Engineer: The target is DNA protection during starvation protein 2: MTTTLERHVEAPAGSGAKTSRRQNAEKGFKASKELLDSLQIVLVDLIELHVQGKQAHWNVVGKNFRDLHLQLDEIIESAREFSDDVAERMRALHGIPDGRSDTVAATTTLPEYPHGEIDTAETVDLITIRLENTAATMREVHDSVDEEDPTSADLLHAIIQSLEQYAWMVSAENRRTSTAK

The starting minibinder is: QASPRQLREAKDLLREGLALPEPESRDLKRFKRELERLLESISENGAPPLVAFGAKILARNYIGRVRKEAAQ

The two are predicted to dock like this:
């Protein structure tokens, strides 16, 4: 007995994509659990990126902290906006985004941000890595999202492009200032 | 809760990362300790599917970073 909404495909079992494709064609754009889970993990990473950006913003010290401070403001604002975009996409797909702090802490794919004052060179490295990790998570889920819902994949494309550009700009701009003693 | 296959995949990737040589940077040493805690928790208690899925990605991120550090 199959579930209430059927996973019919042209081929035998063993291809969840075929089952999901048939189901989606009959019901329009009703999202599978797999799609919503993929968007959920993206959501929690964007929320965590925002929080870690704030943590870095408050506690960065040293040379060129003002320039990095301004770049962090931009990253923080973008992460917040992207998280809202992803959560609203989940709502449009009839999912229920879960941005509660306990959920974010339990499921984020970003490493913990260290506590304390952190100099500008180390802050650049930490934030560059977290931007890259956030984009990597989106790339990890991209193909399955694109197969079921290209509209959601277009959202991921835009976010990935922005995050990777921030990572390049942060690492490149502050690298020159970090080589001075 | 996550299926046995999902849990095995997550644990295998965590173990793969933990088998790498000790990283040099403090950030990666902290990240390694996170993998250790996550492997222990999943092994002892299992995990919901989203936690197991996130663990695989987190492990891949760690492995990639450690290998990049070692290549420098």
């Amino acid at each position: 007995m199959t579930t209430t909404l059927e996973r019919h495909v042209e081929a035998p079992a063993g291809s969840g994509a075929k089952t999901s494709r048939r189901q989606n064609a009959e019901k329009g754009f009703k999202a599978s659990k797999e799609l919503l889970d993929s968007l959920q993990i993206v959501l929690v990473d964007l929320i965590e990126l925002h929080v870690q950006g704030k943590q870095a913003h408050w506690n960065v010290v040293g040379k060129n902290f003002r320039d990095l401070h301004l770049q962090l403001d931009e990253i923080i604002e973008s992460a917040r906006e992207f998280s809202d975009d992803v959560a609203e996409r989940m709502r449009a797909l009839h999912g229920i985004p879960d941005g509660r702090s306990d959920t974010v802490a339990a499921t984020t794919t970003l490493p913990e941000y260290p506590h304390g004052e952190i100099d500008t060179a180390e802050t650049v490295d930490l934030i560059t890595i977290r931007l890259e990790n956030t984009a990597a998570t989106m790339r990890e889920v991209h193909d399955s999202v694109d197969e079921e819902d290209p509209t959601s994949a277009d959202l991921l494309h835009a976010i990935i492009q922005s995050l990777e550009q921030y990572a390049w700009m942060v690492s490149a701009e502050n690298r020159r200032t970090s080589t001075a003693k | 809760q996550a299926s046995p296959r999902q849990l095995r995949e997550a644990k295998d990737l965590l173990r793969e990362g933990l088998a790498l040589p000790e990283p040099e940077s403090r950030d990666l040493k902290r990240f390694k300790r996170e993998l250790e805690r996550l492997l222990e928790s999943i092994s002892e208690n299992g995990a919901p599917p989203l936690v197991a899925f996130g663990a695989k990605i987190l492990a891949r991120n760690y492995i990639g970073r450690v290998r990049k550090e070692a290549a420098q």

Analyst: All structures and outcomes here are computed predictions, not measurements.

Engineer: What does the first trial, K29Q/L58K, do?

Analyst: It is predicted to be strongly advantageous and becomes the baseline. Binder position 29, in helix 2, has no consistent target contact before or after. In helix 3, lysine 58 rests against target loop residue T109, as leucine did, while binder I57 loses contact with target T137. These contacts don't explain the gain, and neither replacement can be credited alone.

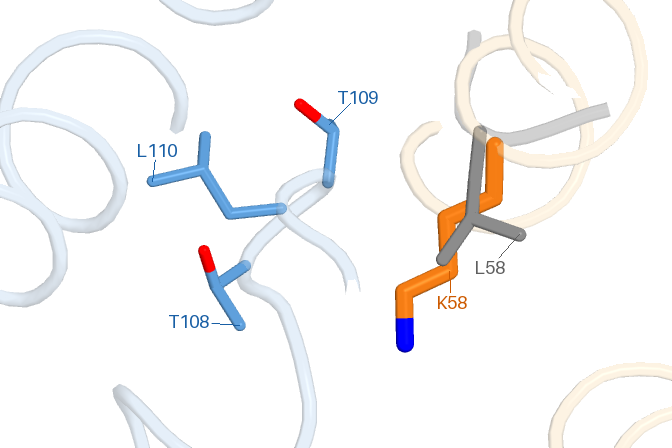
L58K beside target T108, T109 and L110, with the old side chain gray, the new one orange and target residues blue. Here and below, any dashes link polar atoms that lie close in one sampled model; the description keeps to bonds found in a majority of the models.

Engineer: What about G54I, in helix 3?

Analyst: This is predicted to be tolerated, leaving the baseline unchanged. Glycine only grazes target I41, T107 and T109, whereas isoleucine packs against all three. However, binder L50 loses target Q40 and binder I57 loses target E140, so the added bulk may simply trade one contact for another.

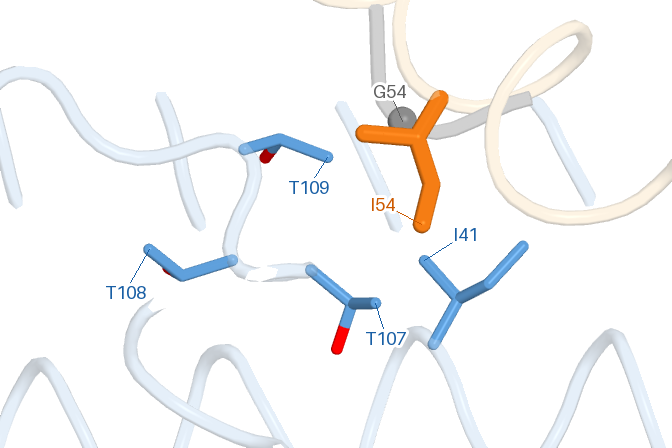
G54I among target I41, T107, T108 and T109.

Engineer: How does K58Y compare?

Analyst: Tyrosine is predicted to be damaging, so lysine stays. Both lie against target T109. Binder L50 and I57 gain packing with target T107 and T137, respectively, and binder N61 gains a hydrogen bond to target T109. Those changes don't account for the decline: added contacts need not mean a better design.

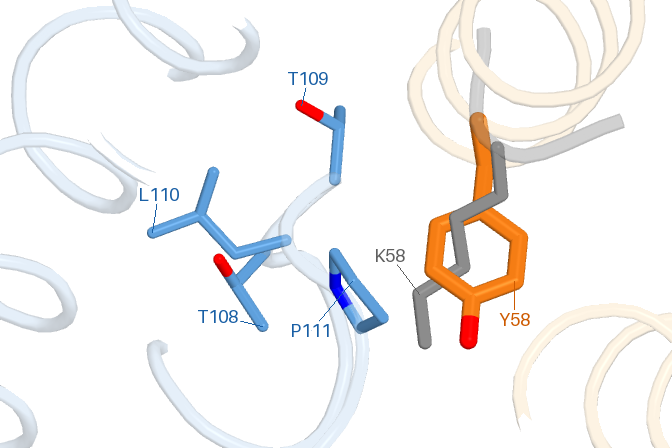
K58Y beside the target loop from T108 to P111.

Engineer: And R60K, on the same helix?

Analyst: It is predicted to be advantageous and is carried forward. Lysine keeps arginine's salt bridge to target E140 and also packs against that residue. Binder L50 picks up target T107, and binder I57 regains target T137. The shorter side chain may let the helix settle more snugly while preserving the charge pair.

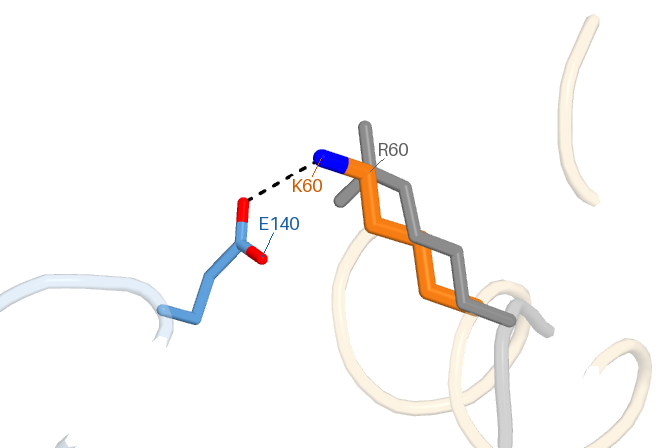
R60K beside target E140.

Engineer: What happens with D27Q/E34R, in helix 2?

Analyst: The pair is predicted to be severely damaging and is dropped. In the baseline, binder D27 touches target L126 and forms a salt bridge with target R130, while binder E34 hydrogen-bonds to the backbone of target E112. The variant cannot be placed reliably, so its contacts are unknown. Glutamine lacks aspartate's charge, and arginine's side chain cannot accept a hydrogen bond as glutamate's can. Either loss could matter.

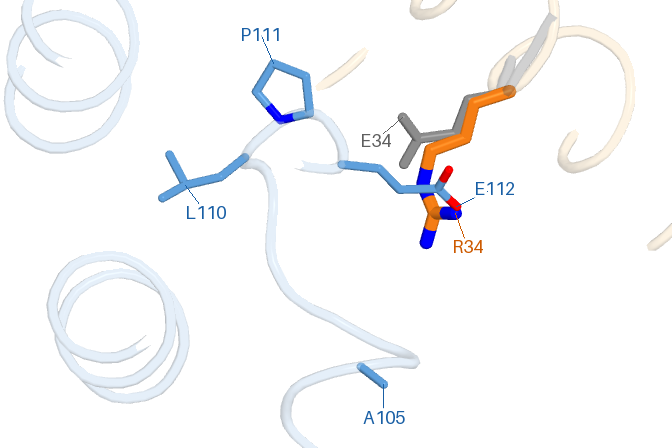
E34R near target L110, P111 and E112, with the variant superimposed on the baseline's pose.

Engineer: How does R65K fare, in helix 3?

Analyst: Lysine is predicted to be tolerated, and the baseline stands. Arginine lies against target I129, close to the like-charged target R130. Lysine keeps the I129 contact and forms a salt bridge with target E132, but this apparently better charge match brings no clear gain.

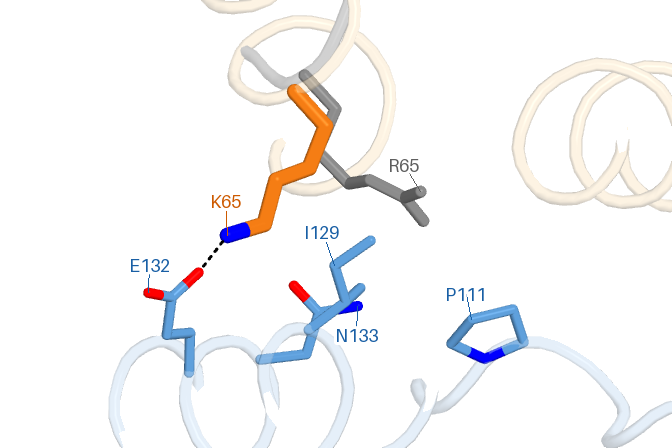
R65K near target P111, I129, E132 and N133.

Engineer: And R65F?

Analyst: Phenylalanine is predicted to be advantageous and joins the baseline. It removes the positive charge near target R130 and spreads across target I129, E132 and N133. Binder N61 gains hydrogen bonds to target T109 and T137, and binder K68 gains a salt bridge to target E132. Since lysine also relieves the repulsion, the ring's broader packing and these neighboring bonds are the likelier explanation.

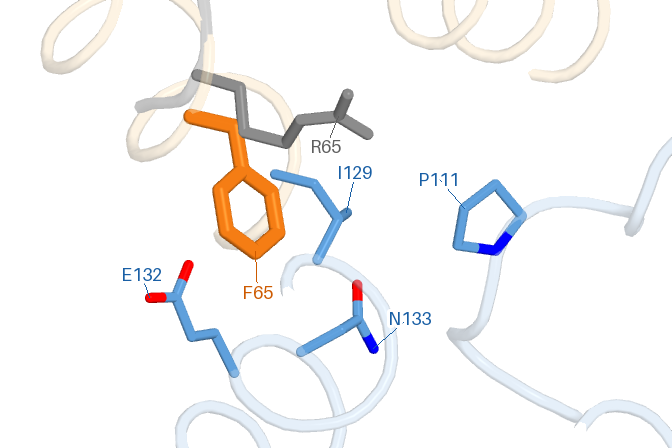
R65F near target P111, I129, E132 and N133.

Engineer: What does L50R/F53L do, early in helix 3?

Analyst: Together they are predicted to be tolerated, but are not kept. Binder L50 packs against target D37, Q40, I41 and T107; arginine keeps Q40 and forms a salt bridge with D37. At binder position 53, contact shifts from target I41 to D37. Binder N61 also loses its bond to target T109. The new charge pair may offset the lost packing.

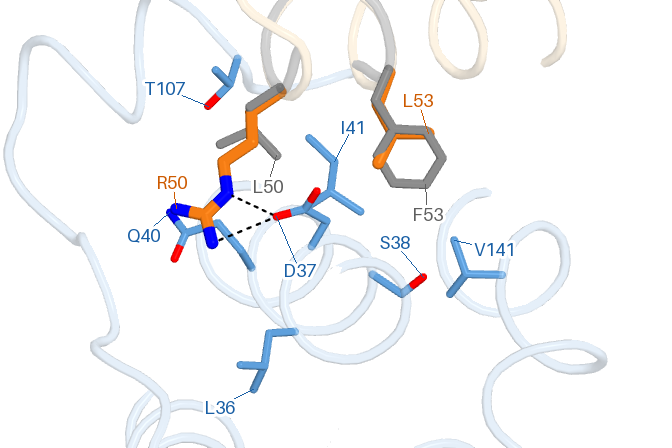
L50R/F53L near target D37, Q40, I41 and T107.

Engineer: What about F53K alone?

Analyst: It is predicted to be tolerated, with no change of baseline. Lysine keeps phenylalanine's contact with target I41, adds target D37 and S38, and forms a salt bridge with the target's E34. Its hydrocarbon stem may stand in for the ring beside this acidic patch.

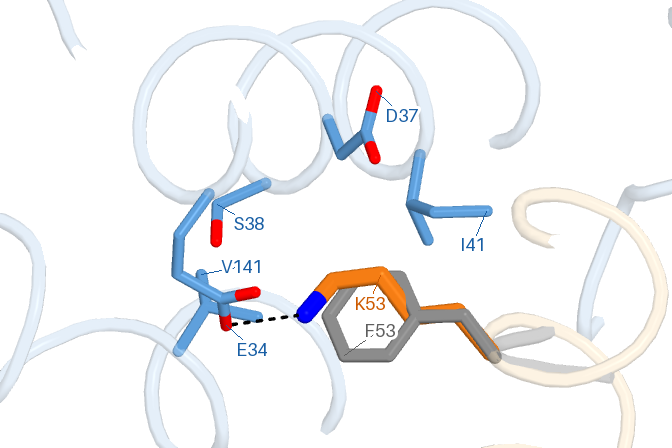
F53K near target E34, D37, S38 and I41.

Engineer: How does R37K/K58T turn out?

Analyst: This trial is predicted to be tolerated, and neither replacement is adopted. In binder helix 2, position 37 loses its salt bridge to target E112 and has no lasting contact left. Threonine 58 touches target T109, as lysine does. That salt bridge therefore looks dispensable, at least in this combination.

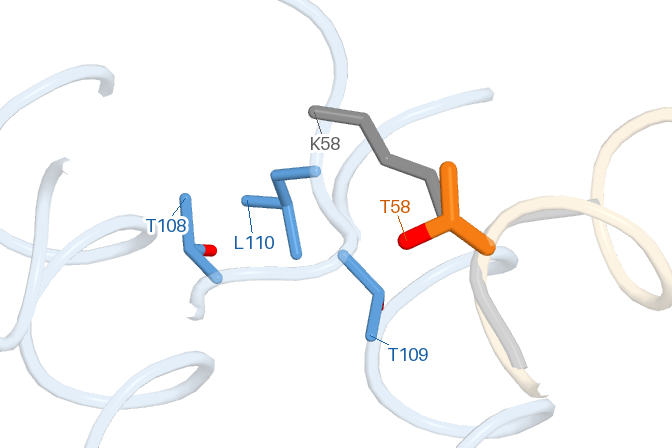
K58T beside target T108, T109 and L110.

Engineer: And K68H, near the end of helix 3?

Analyst: Histidine is predicted to be tolerated, though the baseline keeps lysine. The salt bridge to target E132 disappears with nothing in its place, as does the hydrogen bond from binder N61 to target T109. Neither seems essential, which suggests that the benefit of F65 does not depend on them.

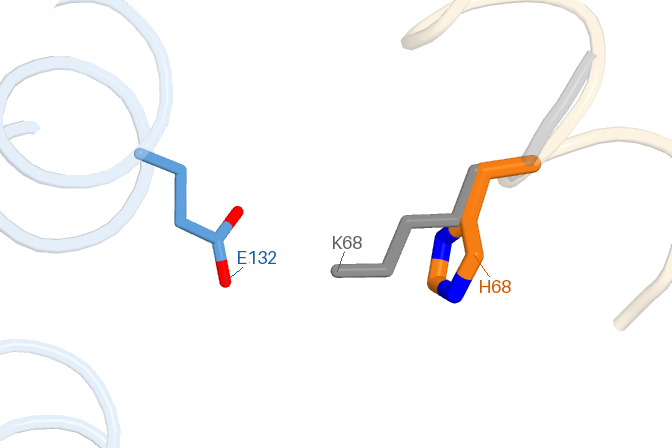
K68H beside target E132.

Engineer: What comes of F53K/A70Q?

Analyst: The combination is predicted to be tolerated and is not carried forward. Lysine 53 again keeps target I41 and adds target D37 and S38, this time without the salt bridge, so that bridge is uncertain. Binder position 70, late in helix 3, makes no persistent contact as either residue.

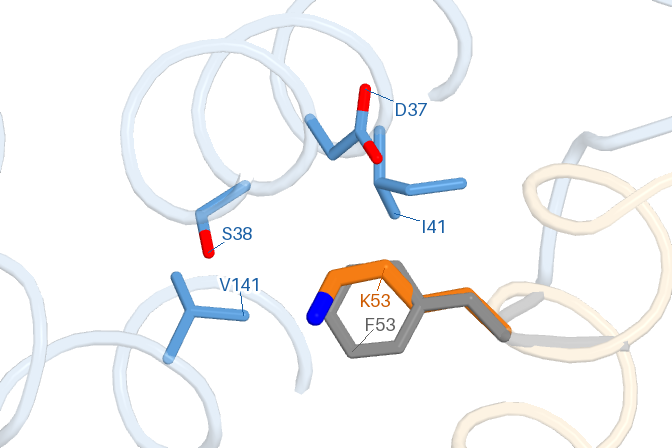
F53K near target D37, S38, I41 and V141.

Engineer: What about E34K/L50V?

Analyst: It is predicted to be severely damaging, so the baseline holds. Binder K34 forms a salt bridge with target E112, but gives up glutamate's hydrogen bond to that residue's backbone and its packing against target P111 and E112. The shorter valine 50 loses target D37 and Q40 and only brushes target I41 and T107. Binder I57 loses target E140 and binder N61 its bond to target T109, although binder K58 gains one to the backbone of target T108. The bond to the E112 backbone may matter more than matching charges, but this trial cannot separate that from the lost packing at position 50.

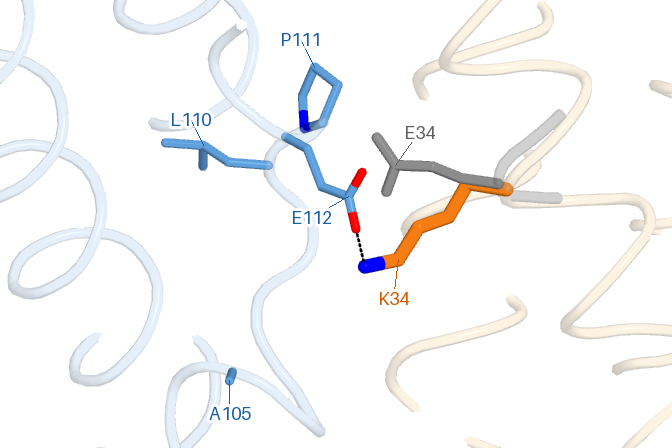
E34K near target A105, L110, P111 and E112.

Engineer: How does K58S do?

Analyst: Serine is predicted to be tolerated, without displacing the baseline. Despite its small size, it still reaches target T109. Binder R37 loses its bridge to target E112 and binder N61 its bond to target T109, again at no evident cost.

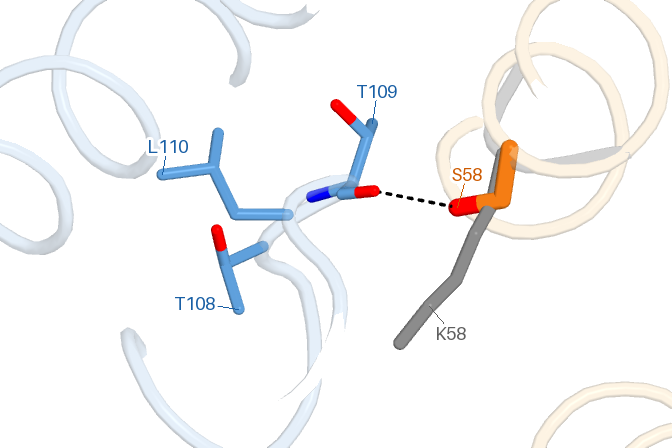
K58S beside target T108, T109 and L110.

Engineer: And K58M?

Analyst: Methionine is also predicted to be tolerated, and lysine remains. This flexible, uncharged side chain keeps the contact with target T109, suggesting that a positive charge is unnecessary here.

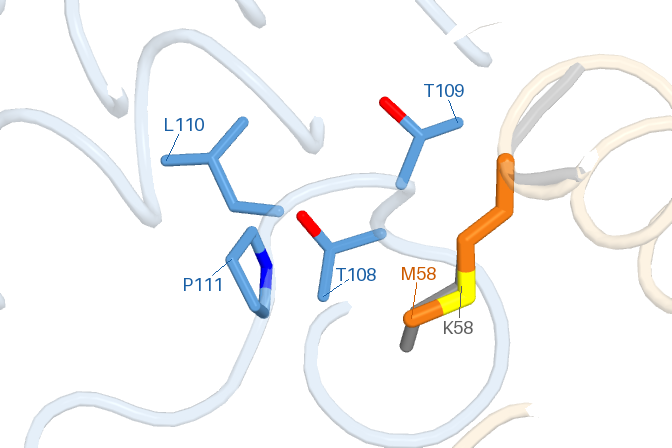
K58M beside the target loop from T108 to P111.

Engineer: Which design comes out best overall?

Analyst: The one carrying K29Q/L58K/R60K/R65F is predicted to be far better than the start, with a confidently modelled interface: QASPRQLREAKDLLREGLALPEPESRDLQRFKRELERLLESISENGAPPLVAFGAKIKAKNYIGFVRKEAAQ

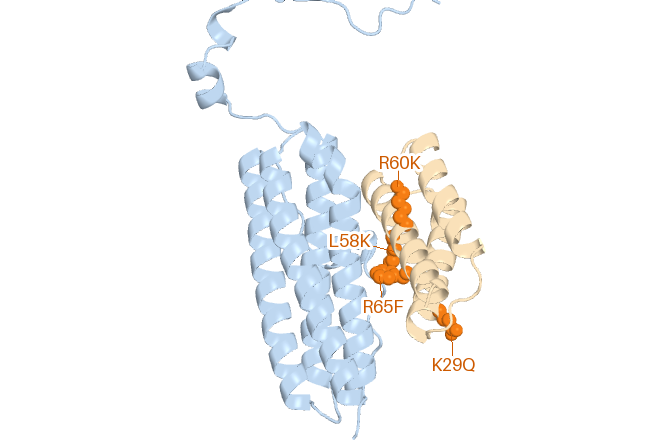
The whole final complex, with the target pale blue, the binder pale orange and side chains that differ from the start as orange spheres.

Engineer: What does this target want from a binder?

Analyst: The predictions favor two helices covering the target's T108–P114 loop and the helices beside it. On binder helix 3, they favor phenylalanine at 65 against target I129, E132 and N133, and lysine at 60 against target E140. Binder I57 and N61 supply packing and hydrogen bonds around target T109 and T137, though neither is varied. Near target I41, binder position 53 accepts phenylalanine or lysine, and position 50 takes leucine or, alongside F53L, arginine. Binder position 58 accepts lysine, threonine, serine or methionine, but bulky tyrosine is disfavored.

On helix 2, the predictions favor keeping acidic D27 against target R130 and acidic E34 against the backbone of target E112. They argue against a positive residue at binder position 34, against neutralizing D27 and against shortening L50, with the caveat that each appears only in a paired replacement. An extra salt bridge or contact is not enough on its own to improve predicted binding.